Interviewer: The target is a type II toxin-antitoxin system mRNA interferase toxin of the RelE/StbE family: MKMRYKERYTKLFLKDVKVIKKDKVLLDRLNKKIDQILENPEHYPPKRYELKGKRSAHVGSYVILFEVVGEIVIFYRYRHHDHVYK

The starting nanobody, numbered sequentially like the target, is: QVQLQESGGGLVQAGGSLRLSCAASGFTINDGFSGWYRQAPGKEREFVAAIFPGGRTIYADSVKGRFTISRDNAKNTVYLQMNSLKPEDTAVYYCAAEGDYGGEDDLYWGQGTQVTVSS

Folding the sequences together gives this model.
Amino acid sequence: MKMRYKERYTKLFLKDVKVIKKDKVLLDRLNKKIDQILENPEHYPPKRYELKGKRSAHVGSYVILFEVVGEIVIFYRYRHHDHVYK
Amino acid sequence: QVQLQESGGGLVQAGGSLRLSCAASGFTINDGFSGWYRQAPGKEREFVAAIFPGGRTIYADSVKGRFTISRDNAKNTVYLQMNSLKPEDTAVYYCAAEGDYGGEDDLYWGQGTQVTVSS
């Protein structure tokens, strides 16, 4: 039955994705990873320290930063791993 | 001076209500993410409520039906209306909001306001 989580995007996440909108290969990989996250977000262990409660998933050299709230996943950032912990 | 300042906290009896305000100065809150988090002594910070681009809202299960997040862009302020308060709602409440400063978006955090709910 159901059990796919609902997505919610911050404005910063949407802006991050916009930077790669002309790279169809990256967009396809990103969309597939988002689908994987929405199907089982708790597969990704929660972060500790300064990112408590958030989780991350890798797409090549990029990281998706997100949080699980009930049956919703909040997507915060999509950034190169060098910048995600800023 | 970019600042996000919470207010409206205080001491209230169980069953009571409080309205938290989170006013931005030095930047403009837009139709972006805004949220409230809370941290009780000895516990990790937890999500409370958020409003997203397009106006959709979400709430932690523990506050659904009791708390309402809203945003007034004309006043550059985010609100959290808290009704039917319980002692377990006691915490420091922090707001976060995406905003535009000089053409660049960022996520800003407040310093927190104490809410204490007595039984």
């Amino acid at each position: 039955m159901k059990m796919r989580y609902k997505e919610r995007y911050t404005k910063l996440f949407l802006k991050d994705v916009k930077v790669i909108k002309k790279d169809k290969v990256l967009l396809d990989r990103l969309n597939k990873k988002i689908d994987q996250i929405l199907e089982n977000p708790e597969h990704y262990p929660p972060k500790r320290y300064e990112l408590k409660g958030k989780r991350s998933a890798h797409v090549g050299s990029y990281v998706i930063l997100f949080e699980v709230v009930g049956e919703i996943v909040i997507f915060y950032r999509y950034r190169h791993h060098d910048h995600v912990y800023k | 001076q970019v600042q996000l300042q919470e207010s409206g906290g205080g001491l209230v009896q169980a069953g009571g209500s409080l309205r938290l305000s989170c006013a931005a100065s030095g930047f403009t809150i837009n139709d972006g993410f805004s949220g409230w988090y809370r941290q009780a002594p000895g516990k990790e910070r937890e999500f409370v409520a958020a409003i997203f681009p397009g106006g959709r809202t979400i709430y932690a299960d523990s506050v659904k039906g009791r708390f309402t997040i809203s945003r007034d862009n004309a006043k550059n302020t985010v609100y959290l209306q808290m009704n039917s308060l319980k002692p377990e709602d006691t915490a420091v409440y922090y707001c976060a909001a995406e905003g535009d400063y000089g053409g660049e978006d960022d996520l800003y955090w407040g310093q927190g306001t104490q809410v204490t709910v007595s039984s």

Designer: The structures and binding effects here, however plausible, are computed rather than measured.

Interviewer: What does E98→S, in the binder's CDR3, do?

Designer: Computed binding goes down sharply. In the starting design, the glutamate rests against target T10, K11 and L12, hydrogen bonding to T10 and to the backbone of the other two. Serine is probably too short to do this, and the variant has no reliable placement on the target.

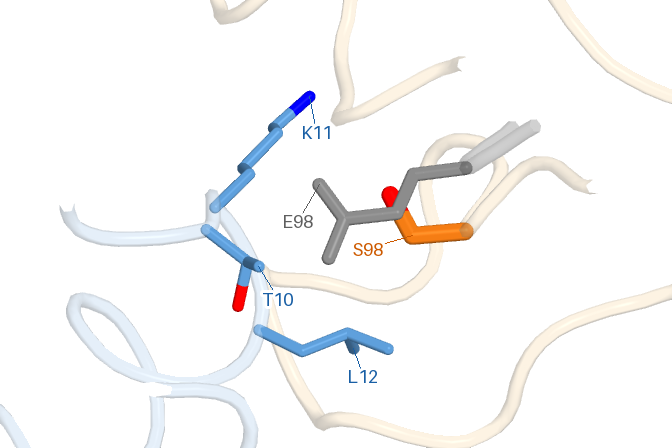
E98→S overlaid on the earlier pose, with the old side chain gray, the new one orange, and target T10, K11 and L12 blue. In every panel, a dashed line is a polar contact in that particular model; the text counts only contacts that most of the models share.

Interviewer: How about F52→D in CDR2?

Designer: It is predicted to weaken binding. The phenylalanine lies against target R8, Y9 and I74. A small, charged aspartate is unlikely to cover that surface as a ring does, though the pose is too uncertain to show its contacts.

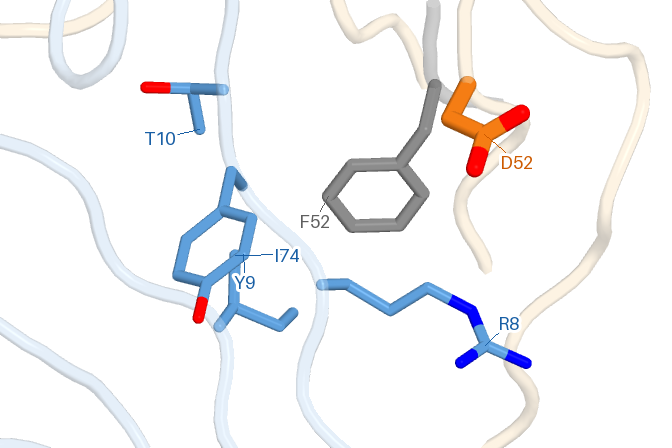
F52→D with target R8, Y9, T10 and I74.

Interviewer: And F33→Y in CDR1?

Designer: Computed binding goes down. Binder F33 sits against target T10 and Y76. Tyrosine adds only a hydroxyl, which may lack room or a hydrogen-bond partner there, but no dependable pose emerges to confirm that.

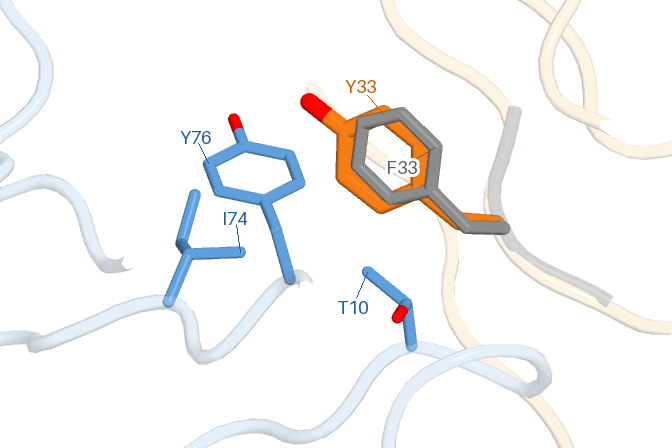
F33→Y with target T10, I74 and Y76.

Interviewer: What happens with G32→D/E98→D/D105→G, across CDR1 and CDR3?

Designer: There is a large fall in computed binding, so the starting design remains the current lead. Binder G32 only grazes target K11, but D105 forms salt bridges with target K11 and K15, which glycine cannot make. Aspartate at 98 keeps the charge with less reach toward the target backbone. The pose is unresolved, and no single replacement can take the blame.

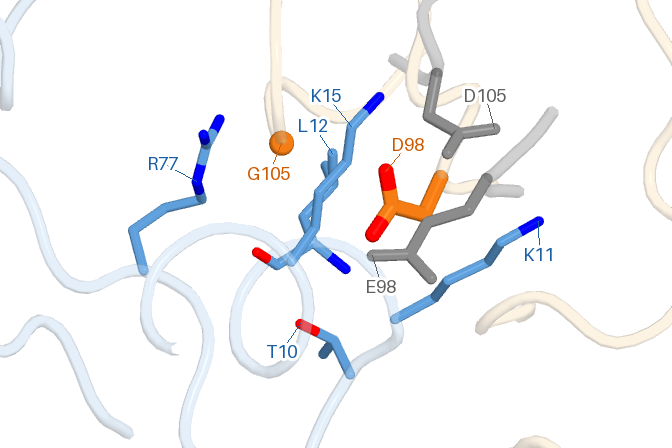
E98→D/D105→G overlaid on the earlier pose, with target T10, K11, L12, K15 and R77.

Interviewer: What about I58→V/E104→S/D106→G, in CDR2 and CDR3?

Designer: Computed binding goes up, and this becomes the current lead. Where I58 touches target V69, I72 and I74, valine keeps only I72. Binder E104 has no steady partner, whereas serine meets target L51, and position 106 makes only glancing contact either way. The pose shifts, and binder D105 loses its bridge to target K11. Shedding two carboxylates without clear partners may outweigh the losses, but the three effects cannot be separated.

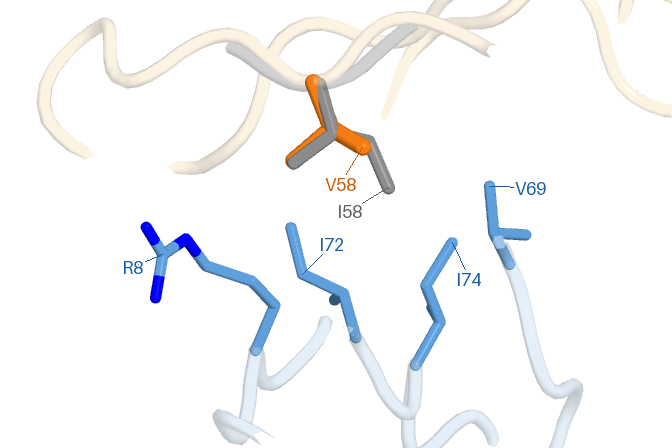
I58→V with target R8, V69, I72 and I74.

Interviewer: From there, what does V58→Y do?

Designer: It is predicted to strengthen binding and is carried forward. Tyrosine keeps the contact with target I72, reaches V69 and hydrogen bonds to the backbone of E71. A ring with a polar tip seems well suited to hydrophobic strand residues beside a loop. As the pose shifts, binder D31 bridges to target K11 and binder F52 reaches target I72, although binder R45 approaches the similarly charged target K54.

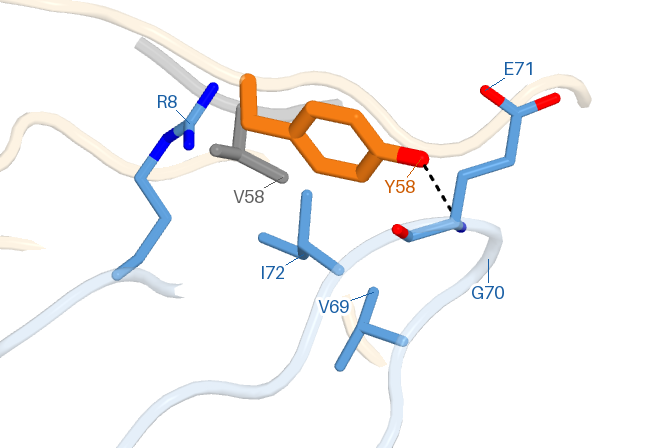
V58→Y with target R8, V69, G70, E71 and I72.

Interviewer: How does F33→R fare in CDR1?

Designer: Computed binding drops steeply. In the current lead, F33 contacts target T10, I74 and Y76. Arginine would bring a charge onto this largely nonpolar patch, which may be why no trustworthy pose appears.

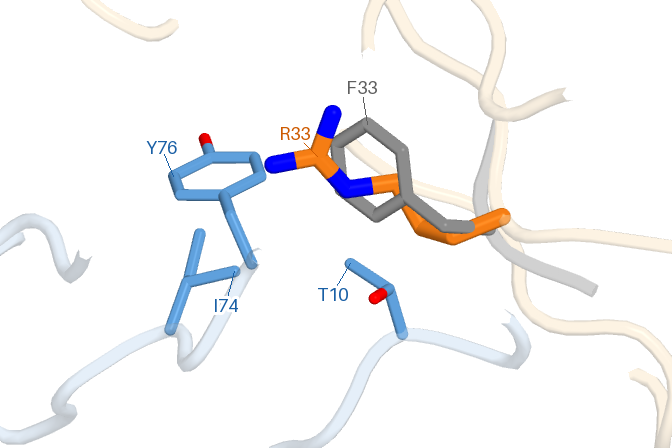
F33→R overlaid on the earlier pose, with target T10, I74 and Y76.

Interviewer: And E98→W in CDR3?

Designer: That is predicted to weaken binding greatly, and the binder's placement becomes uncertain. The glutamate hydrogen bonds to the backbone of target K11 and L12, where a helix begins. Exposed backbone amides at such sites suit a carboxylate, and a bulky indole cannot accept those bonds in the same way.

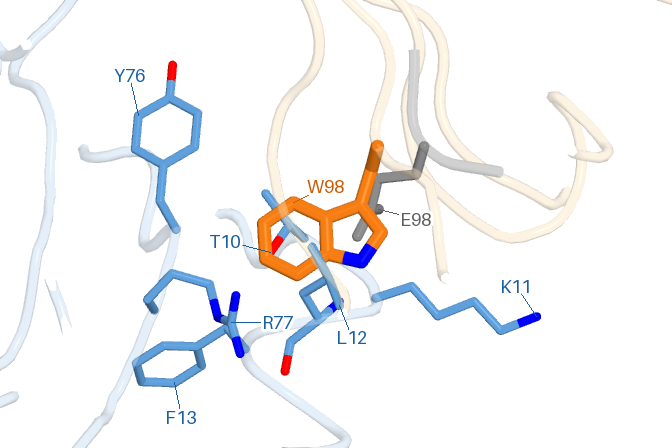
E98→W overlaid on the earlier pose, with target T10, K11, L12, F13, Y76 and R77.

Interviewer: What comes of N30→W in CDR1?

Designer: Computed binding goes down. The asparagine just brushes target K11, and tryptophan finds no lasting contact. In a shifted pose, binder Y58 and S104 gain hydrogen bonds to target R8 and E50, while binder F33, F47 and F52 lose target T10, I74 and I72, respectively. The cost may therefore be indirect, through disturbed aromatic packing.

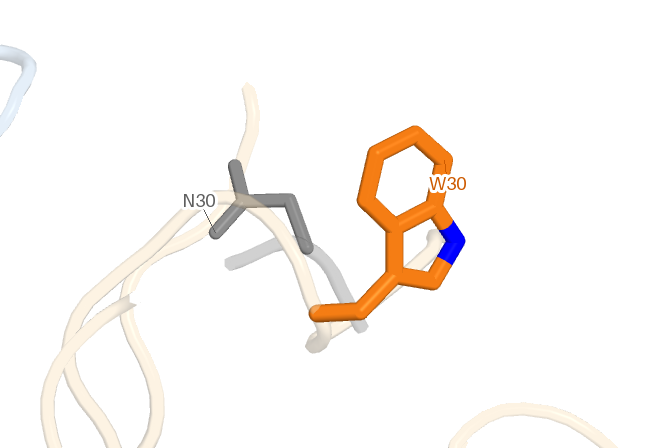
N30→W, with the old binder overlaid on the new pose and no target residue near enough to draw.

Interviewer: What about R56→D in CDR2?

Designer: Computed binding goes up, making this the current lead. The arginine lies against target R8, putting two positive charges together. Aspartate forms a salt bridge with that same residue, so a likely repulsion becomes an attraction.

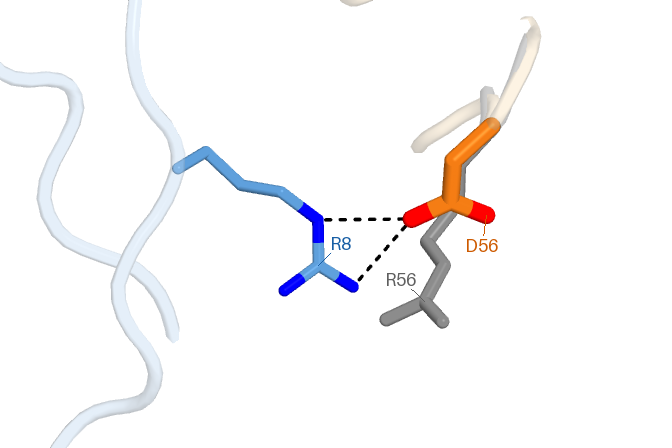
R56→D with target R8.

Interviewer: What does D31→T/G32→Y/F33→L do in CDR1?

Designer: It is predicted to weaken binding substantially. Threonine gives up the salt bridge from position 31 to target K11. Tyrosine leans on target K11 and L14, where glycine makes scarcely any contact, and leucine keeps target T10 and Y76 but loses I74. The pose moves, and binder F47, F52 and P53 also lose contacts, though Y58 gains target R8. The losses apparently dominate, but I cannot assign them to one replacement.

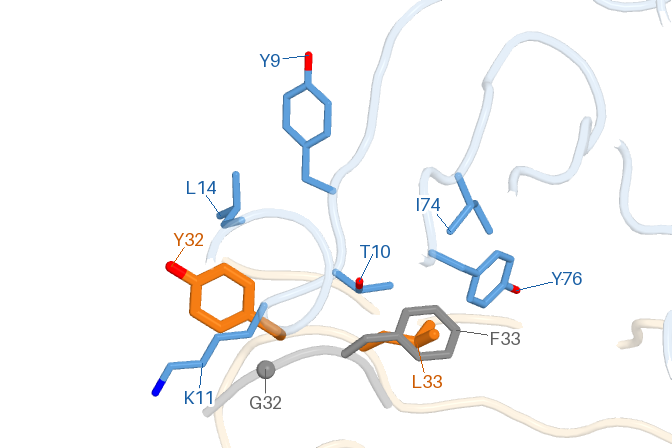
G32→Y/F33→L with target Y9, T10, K11, L14, I74 and Y76.

Interviewer: And D100→E in CDR3?

Designer: This replacement is predicted to strengthen binding, and it is kept. Aspartate has no consistent partner, while glutamate, one methylene longer, forms a salt bridge with K15 on the target helix. The extra reach probably explains the gain. Nearby, binder S104 and D105 settle against target L51, and S104 hydrogen bonds to the backbone of target V84. In exchange, binder D31 loses its bridge to target K11, and binder F47 and D105 stop packing against target I74 and K15, respectively.

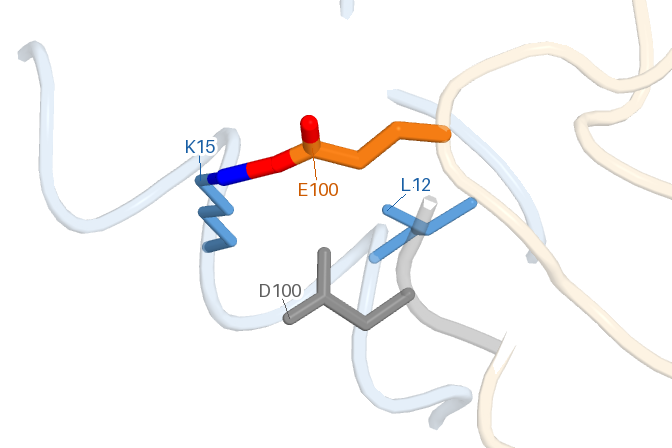
D100→E with target L12 and K15, the old binder overlaid on the new pose.

Interviewer: How does F52→I fare in CDR2?

Designer: Computed binding falls. The ring spans target R8, I72 and I74, but isoleucine retains only R8. Binder D56 loses its salt bridge, and binder Y58 trades target V69 and E71 for R8. As aspartate also does worse here, the ring's breadth seems to matter beyond hydrophobicity alone.

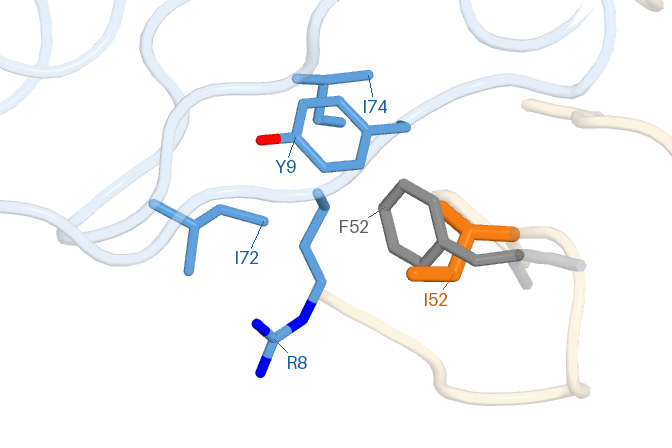
F52→I with target R8, Y9, I72 and I74.

Interviewer: What happens with E98→L/G106→W/L107→S in CDR3?

Designer: Computed binding goes far down, with no credible pose. Leucine cannot make the glutamate's hydrogen bonds to the target backbone, tryptophan adds bulk where glycine skims target L12 and R77, and serine replaces a leucine that rests on target Y76. Any of these could contribute, though the result agrees with the other variants lacking E98.

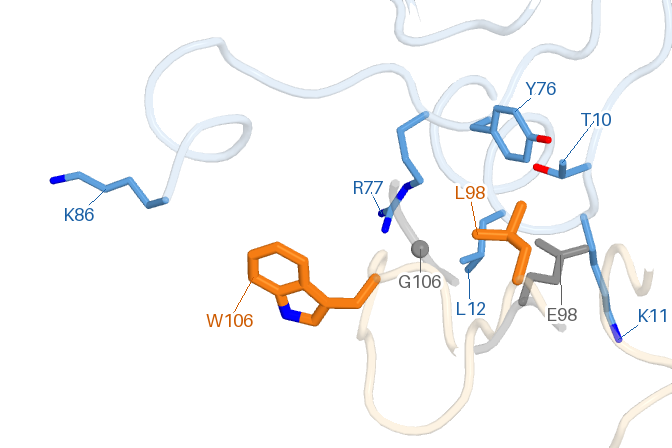
E98→L/G106→W overlaid on the earlier pose, with target T10, K11, L12, Y76, R77 and K86.

Interviewer: And S104→Y, in the same loop?

Designer: It is predicted to weaken binding. Serine fits against target L51 and bonds to the backbone of V84, whereas tyrosine merely grazes target K86. Neighbouring binder D105 also loses target L51 and its salt bridge with target K54. The ring may be too large for this stretch of loop to stay close.

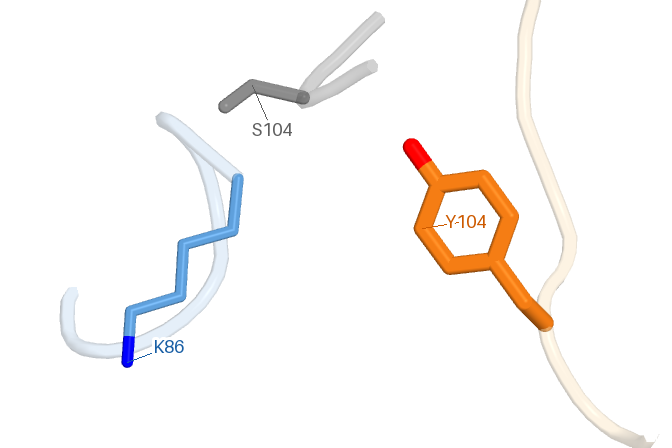
S104→Y with target K86, the old binder overlaid on the new pose.

Interviewer: What does F33→M do in CDR1?

Designer: Computed binding goes down, so the current lead stands. Methionine holds on to target I74 and Y76 but loses T10. Binder P53 loses target T10 and K11, and binder F52 swaps target I72 for T10. New contacts from binder F47 and Y58 apparently do not compensate. A flexible chain may fill this site less well than a flat ring.

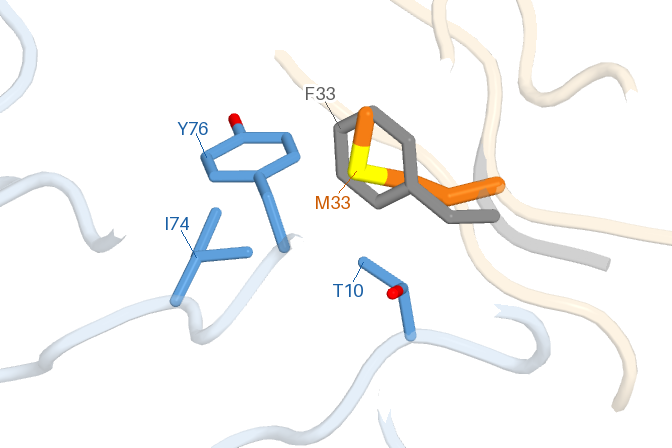
F33→M with target T10, I74 and Y76.

Interviewer: Which design comes out best overall?

Designer: The one carrying R56→D/I58→Y/D100→E/E104→S/D106→G. Its computed binding is far above that of the start, and its interface is confidently predicted.

Its sequence is: QVQLQESGGGLVQAGGSLRLSCAASGFTINDGFSGWYRQAPGKEREFVAAIFPGGDTYYADSVKGRFTISRDNAKNTVYLQMNSLKPEDTAVYYCAAEGEYGGSDGLYWGQGTQVTVSS

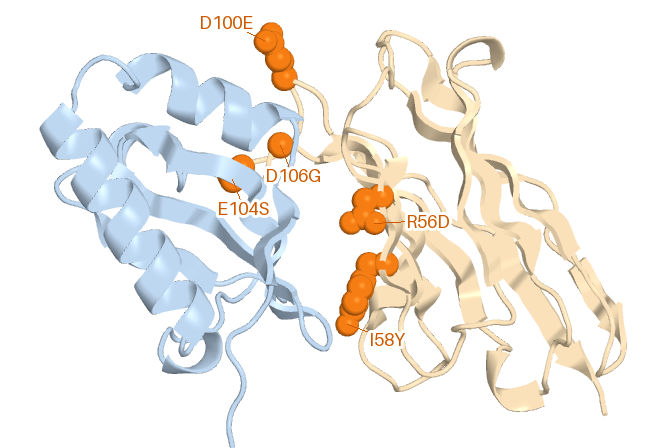
The whole final complex, with the target pale blue, the binder pale orange and side chains that differ from the start as orange spheres.

Interviewer: So what does this target want from a binder?

Designer: The predictions favor aromatic side chains over the target's strands: binder F33 against target T10, I74 and Y76, binder F52 across target R8, I72 and I74, and binder Y58 on target V69 and I72, with a hydrogen bond to the E71 backbone. The binder's L107 and framework Y37 and F47 complete this surface, though none is changed on its own.

They also favor acidic side chains that reach a partner. Binder E98 meets the backbone of target K11 and L12, and every variant without it has much lower computed binding. Binder D56, E100 and D105 pair with target R8, K15 and K54, respectively, while a small serine at 104 fits beside target L51 and V84.

The predictions argue against a positive charge facing target R8, bulky rings at binder positions 30 and 104, and replacing F33 or F52, even with the similar or hydrophobic side chains tried here.